Refining an antibody against a MerR family regulator

An arginine stands out on a helical face of the target, a MerR family transcriptional regulator from Alphaproteobacteria. In the starting antibody Fv, an aspartate meets its charge and a phenylalanine rests against it. All structures and outcomes here are computed, so every statement about binding is a prediction from a modeled interface.

Target sequence: MITLDDLVHRHQRLTVTRIEAWIERGLLRPVDVQGAAQGGDLCCGFTPVDAARVSLLYELSEDLSFDDESLETVVDLIDQVHGLRHQIGTLAQAIAQQSEDVQRAIAAAVKTIEAGRR

Starting design: VH: EVQLVESGGGLVQPGRSLRLSCAASGFTIRFSIIHWARQVPGKGLEWVSGIDPLFGEEEYADSVKGRFAMSRDNAKNSLYLEMNSLRTEDTALYYCAKGIEDILSLYRLGMDVWGQGTTVTVSS VL: DIQMTQSPSSLSASVGDRVTITCRASQSVLDYLSWYQQKPGKAPKLLINSASTLQSGVPPWFSGSGSGTDFTLTISSLQPEDFATYYCQQSLNDVLTFGQGTKVEIK

Computed backbone of the complex, before any changes:
Amino acid sequence: MITLDDLVHRHQRLTVTRIEAWIERGLLRPVDVQGAAQGGDLCCGFTPVDAARVSLLYELSEDLSFDDESLETVVDLIDQVHGLRHQIGTLAQAIAQQSEDVQRAIAAAVKTIEAGRR
Amino acid sequence: EVQLVESGGGLVQPGRSLRLSCAASGFTIRFSIIHWARQVPGKGLEWVSGIDPLFGEEEYADSVKGRFAMSRDNAKNSLYLEMNSLRTEDTALYYCAKGIEDILSLYRLGMDVWGQGTTVTVSS
Amino acid sequence: DIQMTQSPSSLSASVGDRVTITCRASQSVLDYLSWYQQKPGKAPKLLINSASTLQSGVPPWFSGSGSGTDFTLTISSLQPEDFATYYCQQSLNDVLTFGQGTKVEIK
């Protein structure tokens, strides 16, 4: 788990207040750390994926001057793309585990569907 | 022009650490899938690691997992390979390479831009 | 990890020959298979992506075929600049693997 202090120290102008604002807006969803939180709102740990999200939010806001409404829109689109890429990857791996006959049938069906769309 | 330039190779003793750099020009690494591959002189290619920095997804070959780590500096448009606990079998020419990205199709495409490589020698 | 086995490991050929290199995966990789060419002292060059898609600037006498576990790179008329080592590489999952390479030498 990556701590809040580690995240703040990775970026020159990143503050605890900024991260808290992103959490409040739903742009960042940290993991609750069992038994870690006493008397603070920022008792959570962060995964490597969360750290990459923070880096992205920082770059969009500080380097590209996106306001918070624009951040919400861009992050939502990025998350949808990420979700779709993972779904496609999962489906591809599942198809690869089937027999050659099933794989061939799926490939033929895909060609038929694509031809019908023109 | 899209280019990658590796640097930071050298001679290092087993058990020590070394950091390789991959500097990109003509594109932004923040949105790019980057891989590291290596090649022992006279031998074949071996994939080492890959990163999609936009989504924070990293993968490593079993031979280096737990010893190698990647990091980036967007201001320098550079990716780093931090190699720890080096072994003699890590001796190789190290390349960084950019994966083809096509969000509208499948992202699982080959590596179309390669650097010239930087040599790492691990010996006593 | 998915193992990629190339055949042959090396071959000798003359200019103008038809050359066929095969790559076999230990499990299906669908069409997530790339072919690379590497000349001595140079970085690899991507020739073919997605089993059969020729990359921009690659000569038309290269072609790729296959899906699932068995793939073929064909050089229909070998040119002097095509003497090199060729690698296949799967990208079905996030852990990529190369074949061991096939060296094409001048007879």

Numbering runs sequentially along each chain. Antibody residues are marked heavy or light, and unmarked residues belong to the target. The central arginine is Arg85, paired with heavy Asp52. Each candidate is made from and compared with the reference, the best design so far.

Problem. What does heavy Thr28→Arg, in CDR-H1, do to the starting design?

Solution. It is predicted to be neutral. Neither side chain keeps a steady hold on the target, so the added charge has no partner. The reference stays.

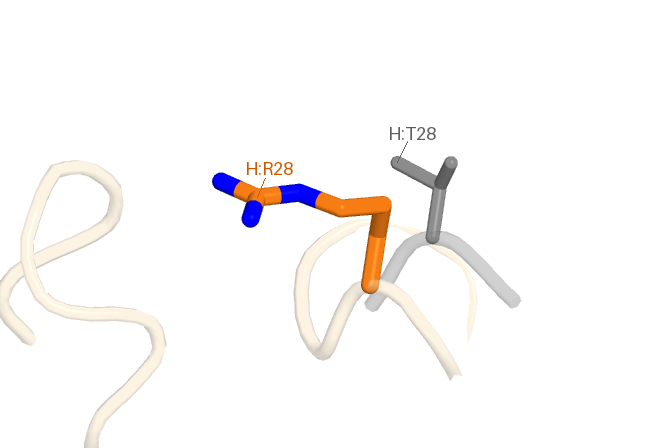
Heavy Thr28→Arg, with no target residue near enough to draw; close-ups show the old side chain in gray, the new in orange and target residues in blue. Here and below, any dashes link polar atoms that lie close in one sampled model; the text follows the consensus of the predictions, so the two can differ.

Problem. How does heavy Ile33→Phe + light Asn93→Thr, in CDR-H1 and CDR-L3, compare?

Solution. It ranks about level and is set aside. Heavy Phe33 lies against Arg85, where isoleucine made no lasting contact, while either residue at light 93 only grazes Gln93. Heavy Phe55 gains Arg53 and Leu56, and heavy Ser105 forms a backbone hydrogen bond with Arg85. But the heavy Asp52 salt bridge disappears, perhaps offsetting these gains.

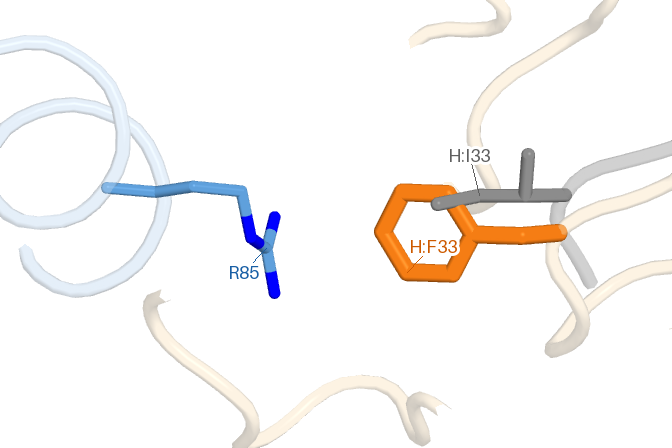
Heavy Ile33→Phe beside target Arg85.

Problem. What about light Asn93→Thr alone?

Solution. Computed binding is essentially unchanged. The faint touch on Gln93 fades, and neighboring light Leu92 packs there instead. Either small polar residue seems acceptable at this edge, and the reference stands.

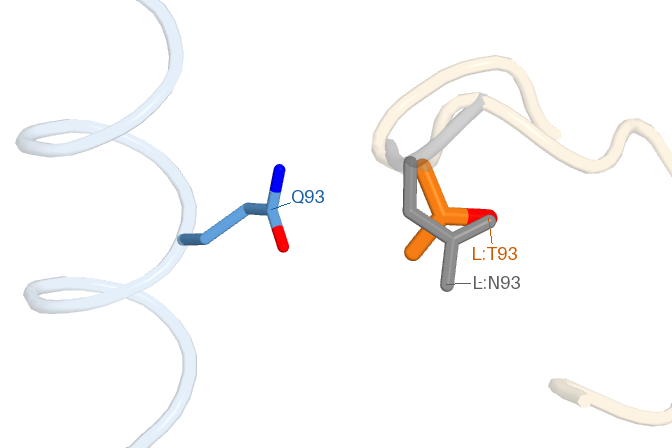
Light Asn93→Thr beside target Gln93.

Problem. What follows from heavy Arg30→Asn in CDR-H1?

Solution. It is predicted to be beneficial and becomes the reference. Arginine packed against Glu59 and formed a salt bridge with it; asparagine offers a hydrogen bond instead. Heavy Asn74, in the framework, shifts its hydrogen bond from Glu59 to Ser55 and meets His11, while heavy Leu106 leaves Ile88. The shorter, neutral side chain may let this region settle better, outweighing the lost charge pair.

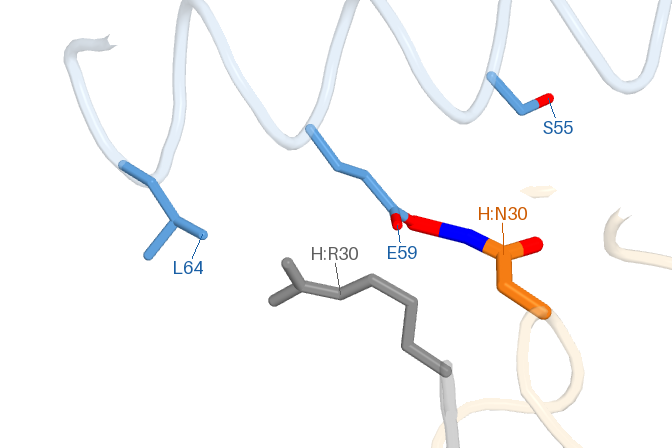
Heavy Arg30→Asn with target Ser55, Glu59 and Leu64.

Problem. With heavy Asn30 in place, how does heavy Thr28→Arg fare?

Solution. It ranks about the same and is not kept. Unlike threonine, the arginine now reaches the target, lying along Glu59 and forming salt bridges with it and Asp63. Heavy Phe31 gains Leu56 and Glu59, and heavy Asn74 loses His11. The contacts look favorable and do not explain the flat result.

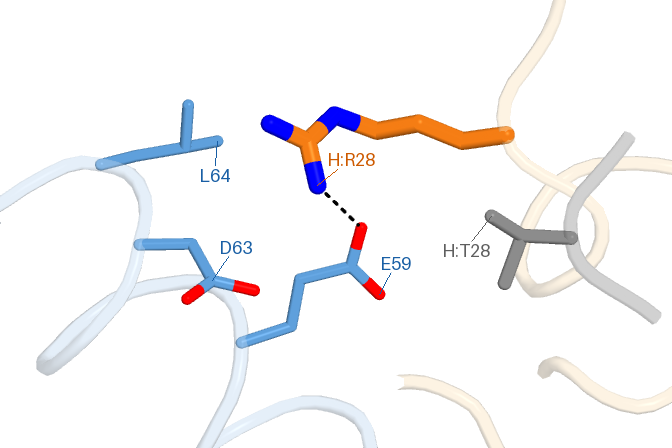
Heavy Thr28→Arg with target Glu59, Asp63 and Leu64.

Problem. What is the effect of heavy Leu54→Ala, in CDR-H2, + light Asn93→Thr?

Solution. Computed binding goes up, and both mutations are carried forward. Heavy Leu54 rested on Leu56, whereas alanine just brushes Ala52 and Arg53. Heavy Phe31 takes up Leu56, and in CDR-H3, heavy Ile103 meets Ile78 and heavy Leu106 meets Leu84. Light 93 still skims Gln93, and light Leu92 loses Ala96. Removing bulk may let neighboring hydrophobic groups seat themselves. The earlier neutral result for light Thr93 points toward the alanine, though that mutation is not tested alone.

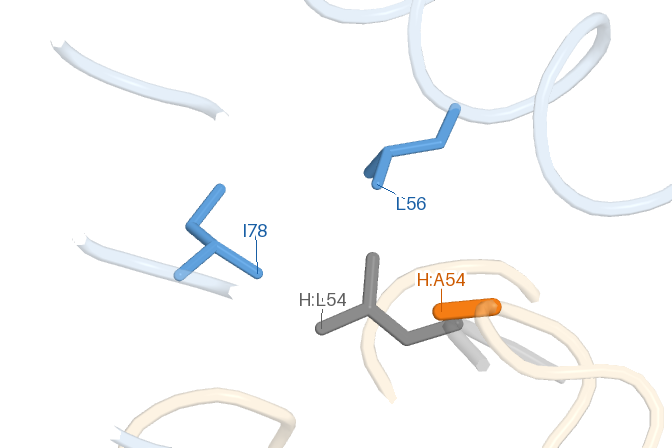
Heavy Leu54→Ala with target Leu56 and Ile78.

Problem. Does light Ser52→Thr, in CDR-L2, make a difference?

Solution. The predicted effect is neutral, so the reference holds. Neither residue engages the target, leaving the extra methyl group nothing to meet. Heavy Leu106 loses its contact with Arg85 at no evident cost.

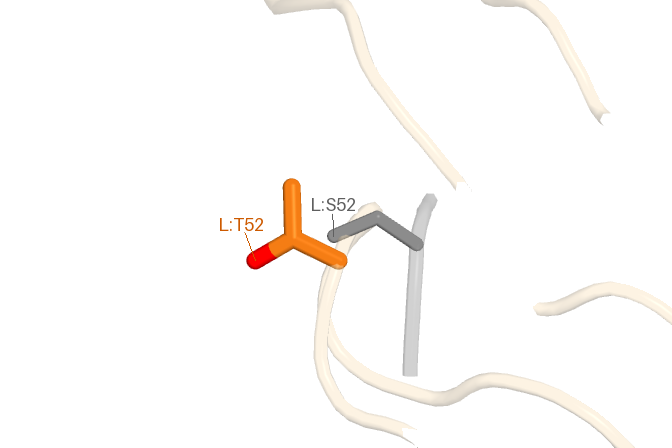
Light Ser52→Thr, with no target residue near enough to draw.

Problem. How does heavy Thr28→Leu + heavy Ile103→Phe perform?

Solution. It is predicted to be strongly deleterious and is dropped. Heavy Leu28, like threonine, hardly reaches Glu59. Heavy Phe103 keeps the contact with Ile78 and adds a backbone hydrogen bond to Arg85. These contacts do not account for the fall. A bulky ring or a hydrophobic group near an acid could be unfavorable, but neither mutation can be singled out.

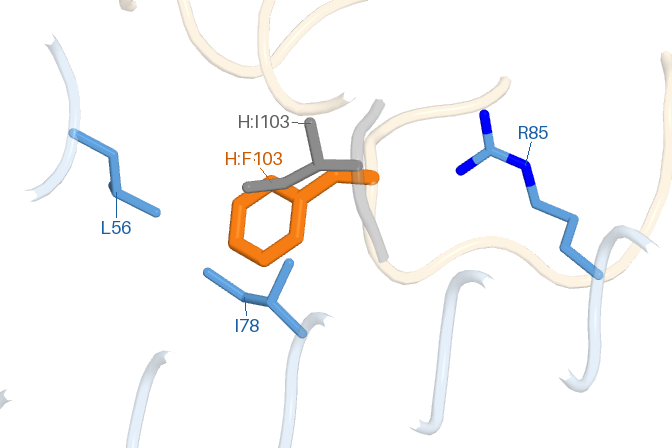
Heavy Ile103→Phe with target Leu56, Ile78 and Arg85.

Problem. Where does heavy Ala54→Leu + heavy Ser105→Arg, in CDR-H2 and CDR-H3, rank?

Solution. It ranks lower, and the reference remains. Heavy Leu54 reclaims Leu56 as heavy Phe31 loses it. Heavy Asn30 stops packing on Glu59, and heavy Asn74 leaves His11 and bonds to Glu59. Heavy Ser105 lightly touched Val81 and Arg85, whereas arginine finds no stable partner. Competition for Leu56 is plausible, as is repulsion from Arg85, and the pair cannot separate them.

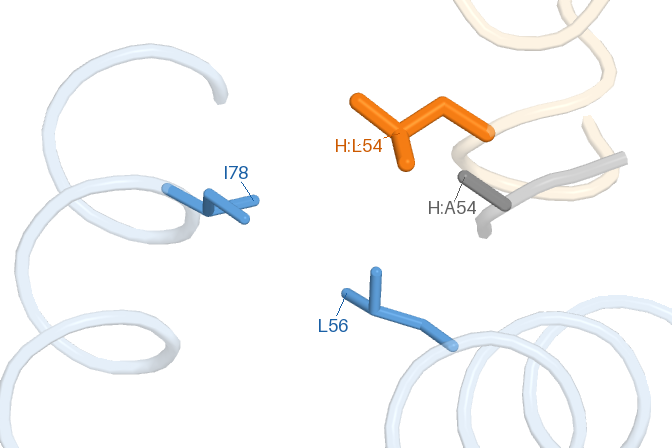
Heavy Ala54→Leu with target Leu56 and Ile78.

Problem. What happens with light Leu92→Phe in CDR-L3?

Solution. By the model, this candidate is far less likely to bind, and it is discarded. Leucine sits against Ala92 and Gln93. With phenylalanine the antibody cannot be placed reliably, so its contacts are unknown. A rigid ring may fit poorly against this helix.

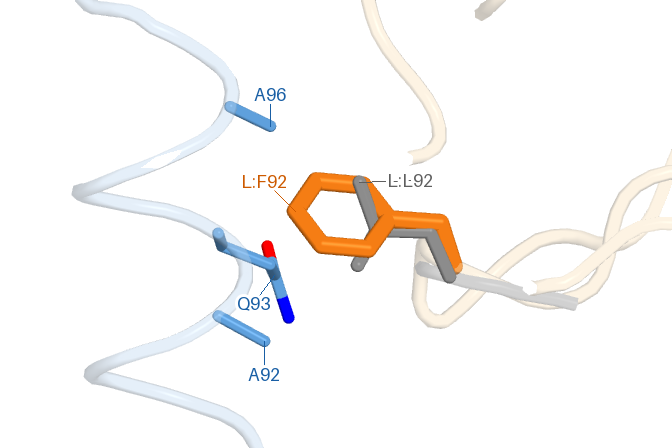
Light Leu92→Phe, overlaid on the earlier design's pose, with target Ala92, Gln93 and Ala96.

Problem. And light Leu92→His?

Solution. It too ranks far lower, so leucine stays. Again the model settles on no trustworthy arrangement to replace the packing on Ala92 and Gln93. Since a polar ring and a nonpolar ring both fare badly, leucine's branched aliphatic shape probably matters.

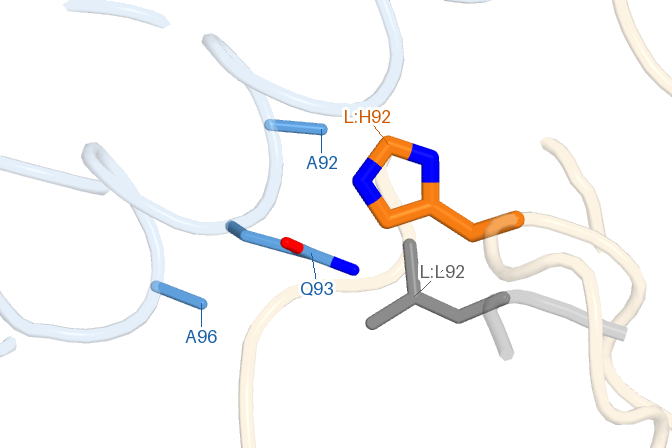
Light Leu92→His with target Ala92, Gln93 and Ala96.

Problem. What does light Ser28→Thr do in CDR-L1?

Solution. It is expected to hurt greatly and is not adopted. Both residues touch Ala96, but only serine hydrogen bonds to Gln103. Threonine also has a hydroxyl, yet its methyl branch may keep that group from the required orientation.

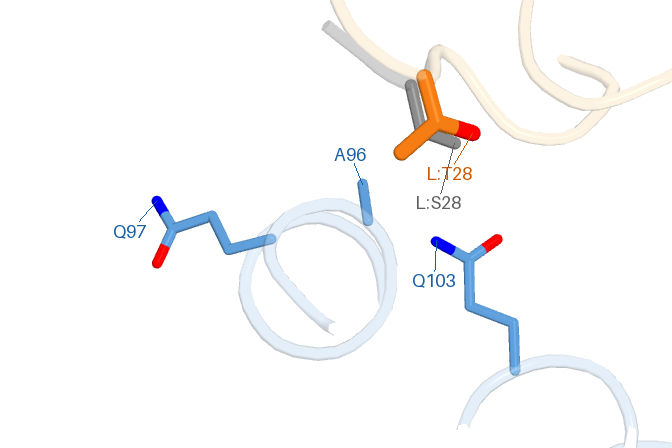
Light Ser28→Thr with target Ala96, Gln97 and Gln103.

Problem. How does heavy Leu106→Glu, in CDR-H3, turn out?

Solution. Computed binding goes down, so the reference is kept. Leucine covers Leu84, Arg85 and Ile88, while glutamate scarcely meets Arg85. Heavy Ile103 and heavy Ser105 gain backbone hydrogen bonds with Arg85, and heavy Tyr107 moves onto it from Ile88, but the heavy Asp52 salt bridge is lost. Despite the nearby positive charge, this spot appears to need hydrophobic cover.

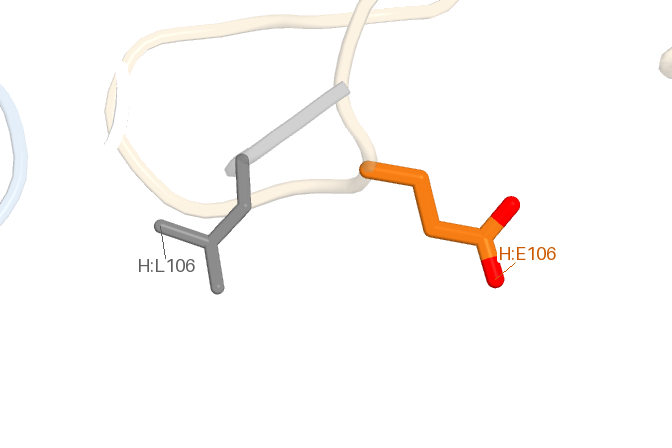
Heavy Leu106→Glu, with the old binder overlaid on the new pose and no target residue near enough to draw.

Problem. What does heavy Thr28→Arg do in a reference carrying heavy Asn30, heavy Ala54 and light Thr93?

Solution. It is predicted to be beneficial and is kept. Threonine only grazed Glu59; arginine packs along it and forms salt bridges with Glu59 and Asp63. Heavy Asn30 gains a hydrogen bond to Ser55, and heavy Asn74 loses His11. The same salt bridges brought no gain before, so their value seems to depend on the surrounding residues.

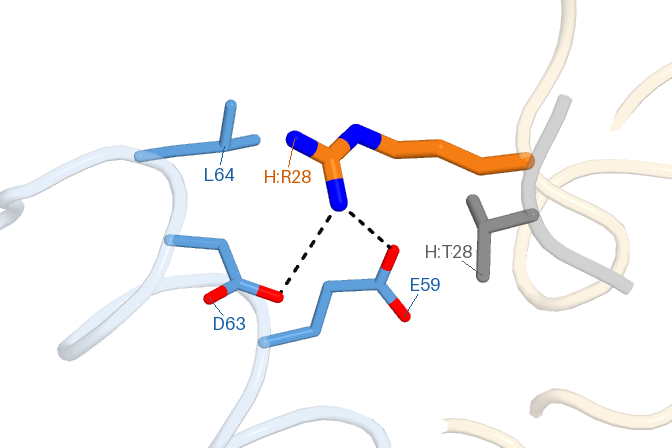
Heavy Thr28→Arg with target Glu59, Asp63 and Leu64.

This last candidate is the best overall, ranking far above the start with a confidently modeled interface. It carries heavy Thr28→Arg + heavy Arg30→Asn + heavy Leu54→Ala + light Asn93→Thr.

Final design: VH: EVQLVESGGGLVQPGRSLRLSCAASGFRINFSIIHWARQVPGKGLEWVSGIDPAFGEEEYADSVKGRFAMSRDNAKNSLYLEMNSLRTEDTALYYCAKGIEDILSLYRLGMDVWGQGTTVTVSS VL: DIQMTQSPSSLSASVGDRVTITCRASQSVLDYLSWYQQKPGKAPKLLINSASTLQSGVPPWFSGSGSGTDFTLTISSLQPEDFATYYCQQSLTDVLTFGQGTKVEIK

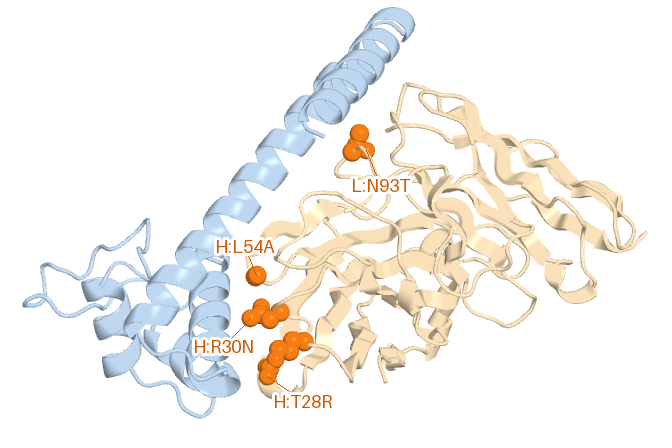
The final complex, with the target pale blue, the binder pale orange and side chains that differ from the start as orange spheres.

At the acidic patch of Glu59 and Asp63, the predictions favor arginine at heavy 28, once its surroundings suit it, and a short amide at heavy 30 bonding to Ser55 and Glu59. They also favor a small residue at heavy 54, apparently leaving heavy Phe31 room to cover Leu56, Leu60 and Leu64.

In the center, the best model pairs heavy Asp52 with Arg85 and hydrogen bonds heavy Glu57 to His82 and His86. Hydrophobic side chains do the rest: heavy Phe55 and heavy Ile103 on Ile78, heavy Leu106 on Leu84 and Ile88, and heavy Tyr107 on Ile88. Around Ala92 and Ala96, where light Leu30 packs, the predictions favor leucine at light 92 and serine at light 28, which reaches Gln103.

They disfavor rings at light 92, threonine at light 28 and glutamate at heavy 106. The combinations heavy Leu28 + heavy Phe103 and heavy Leu54 + heavy Arg105 are also best avoided, though the responsible mutation in each remains uncertain.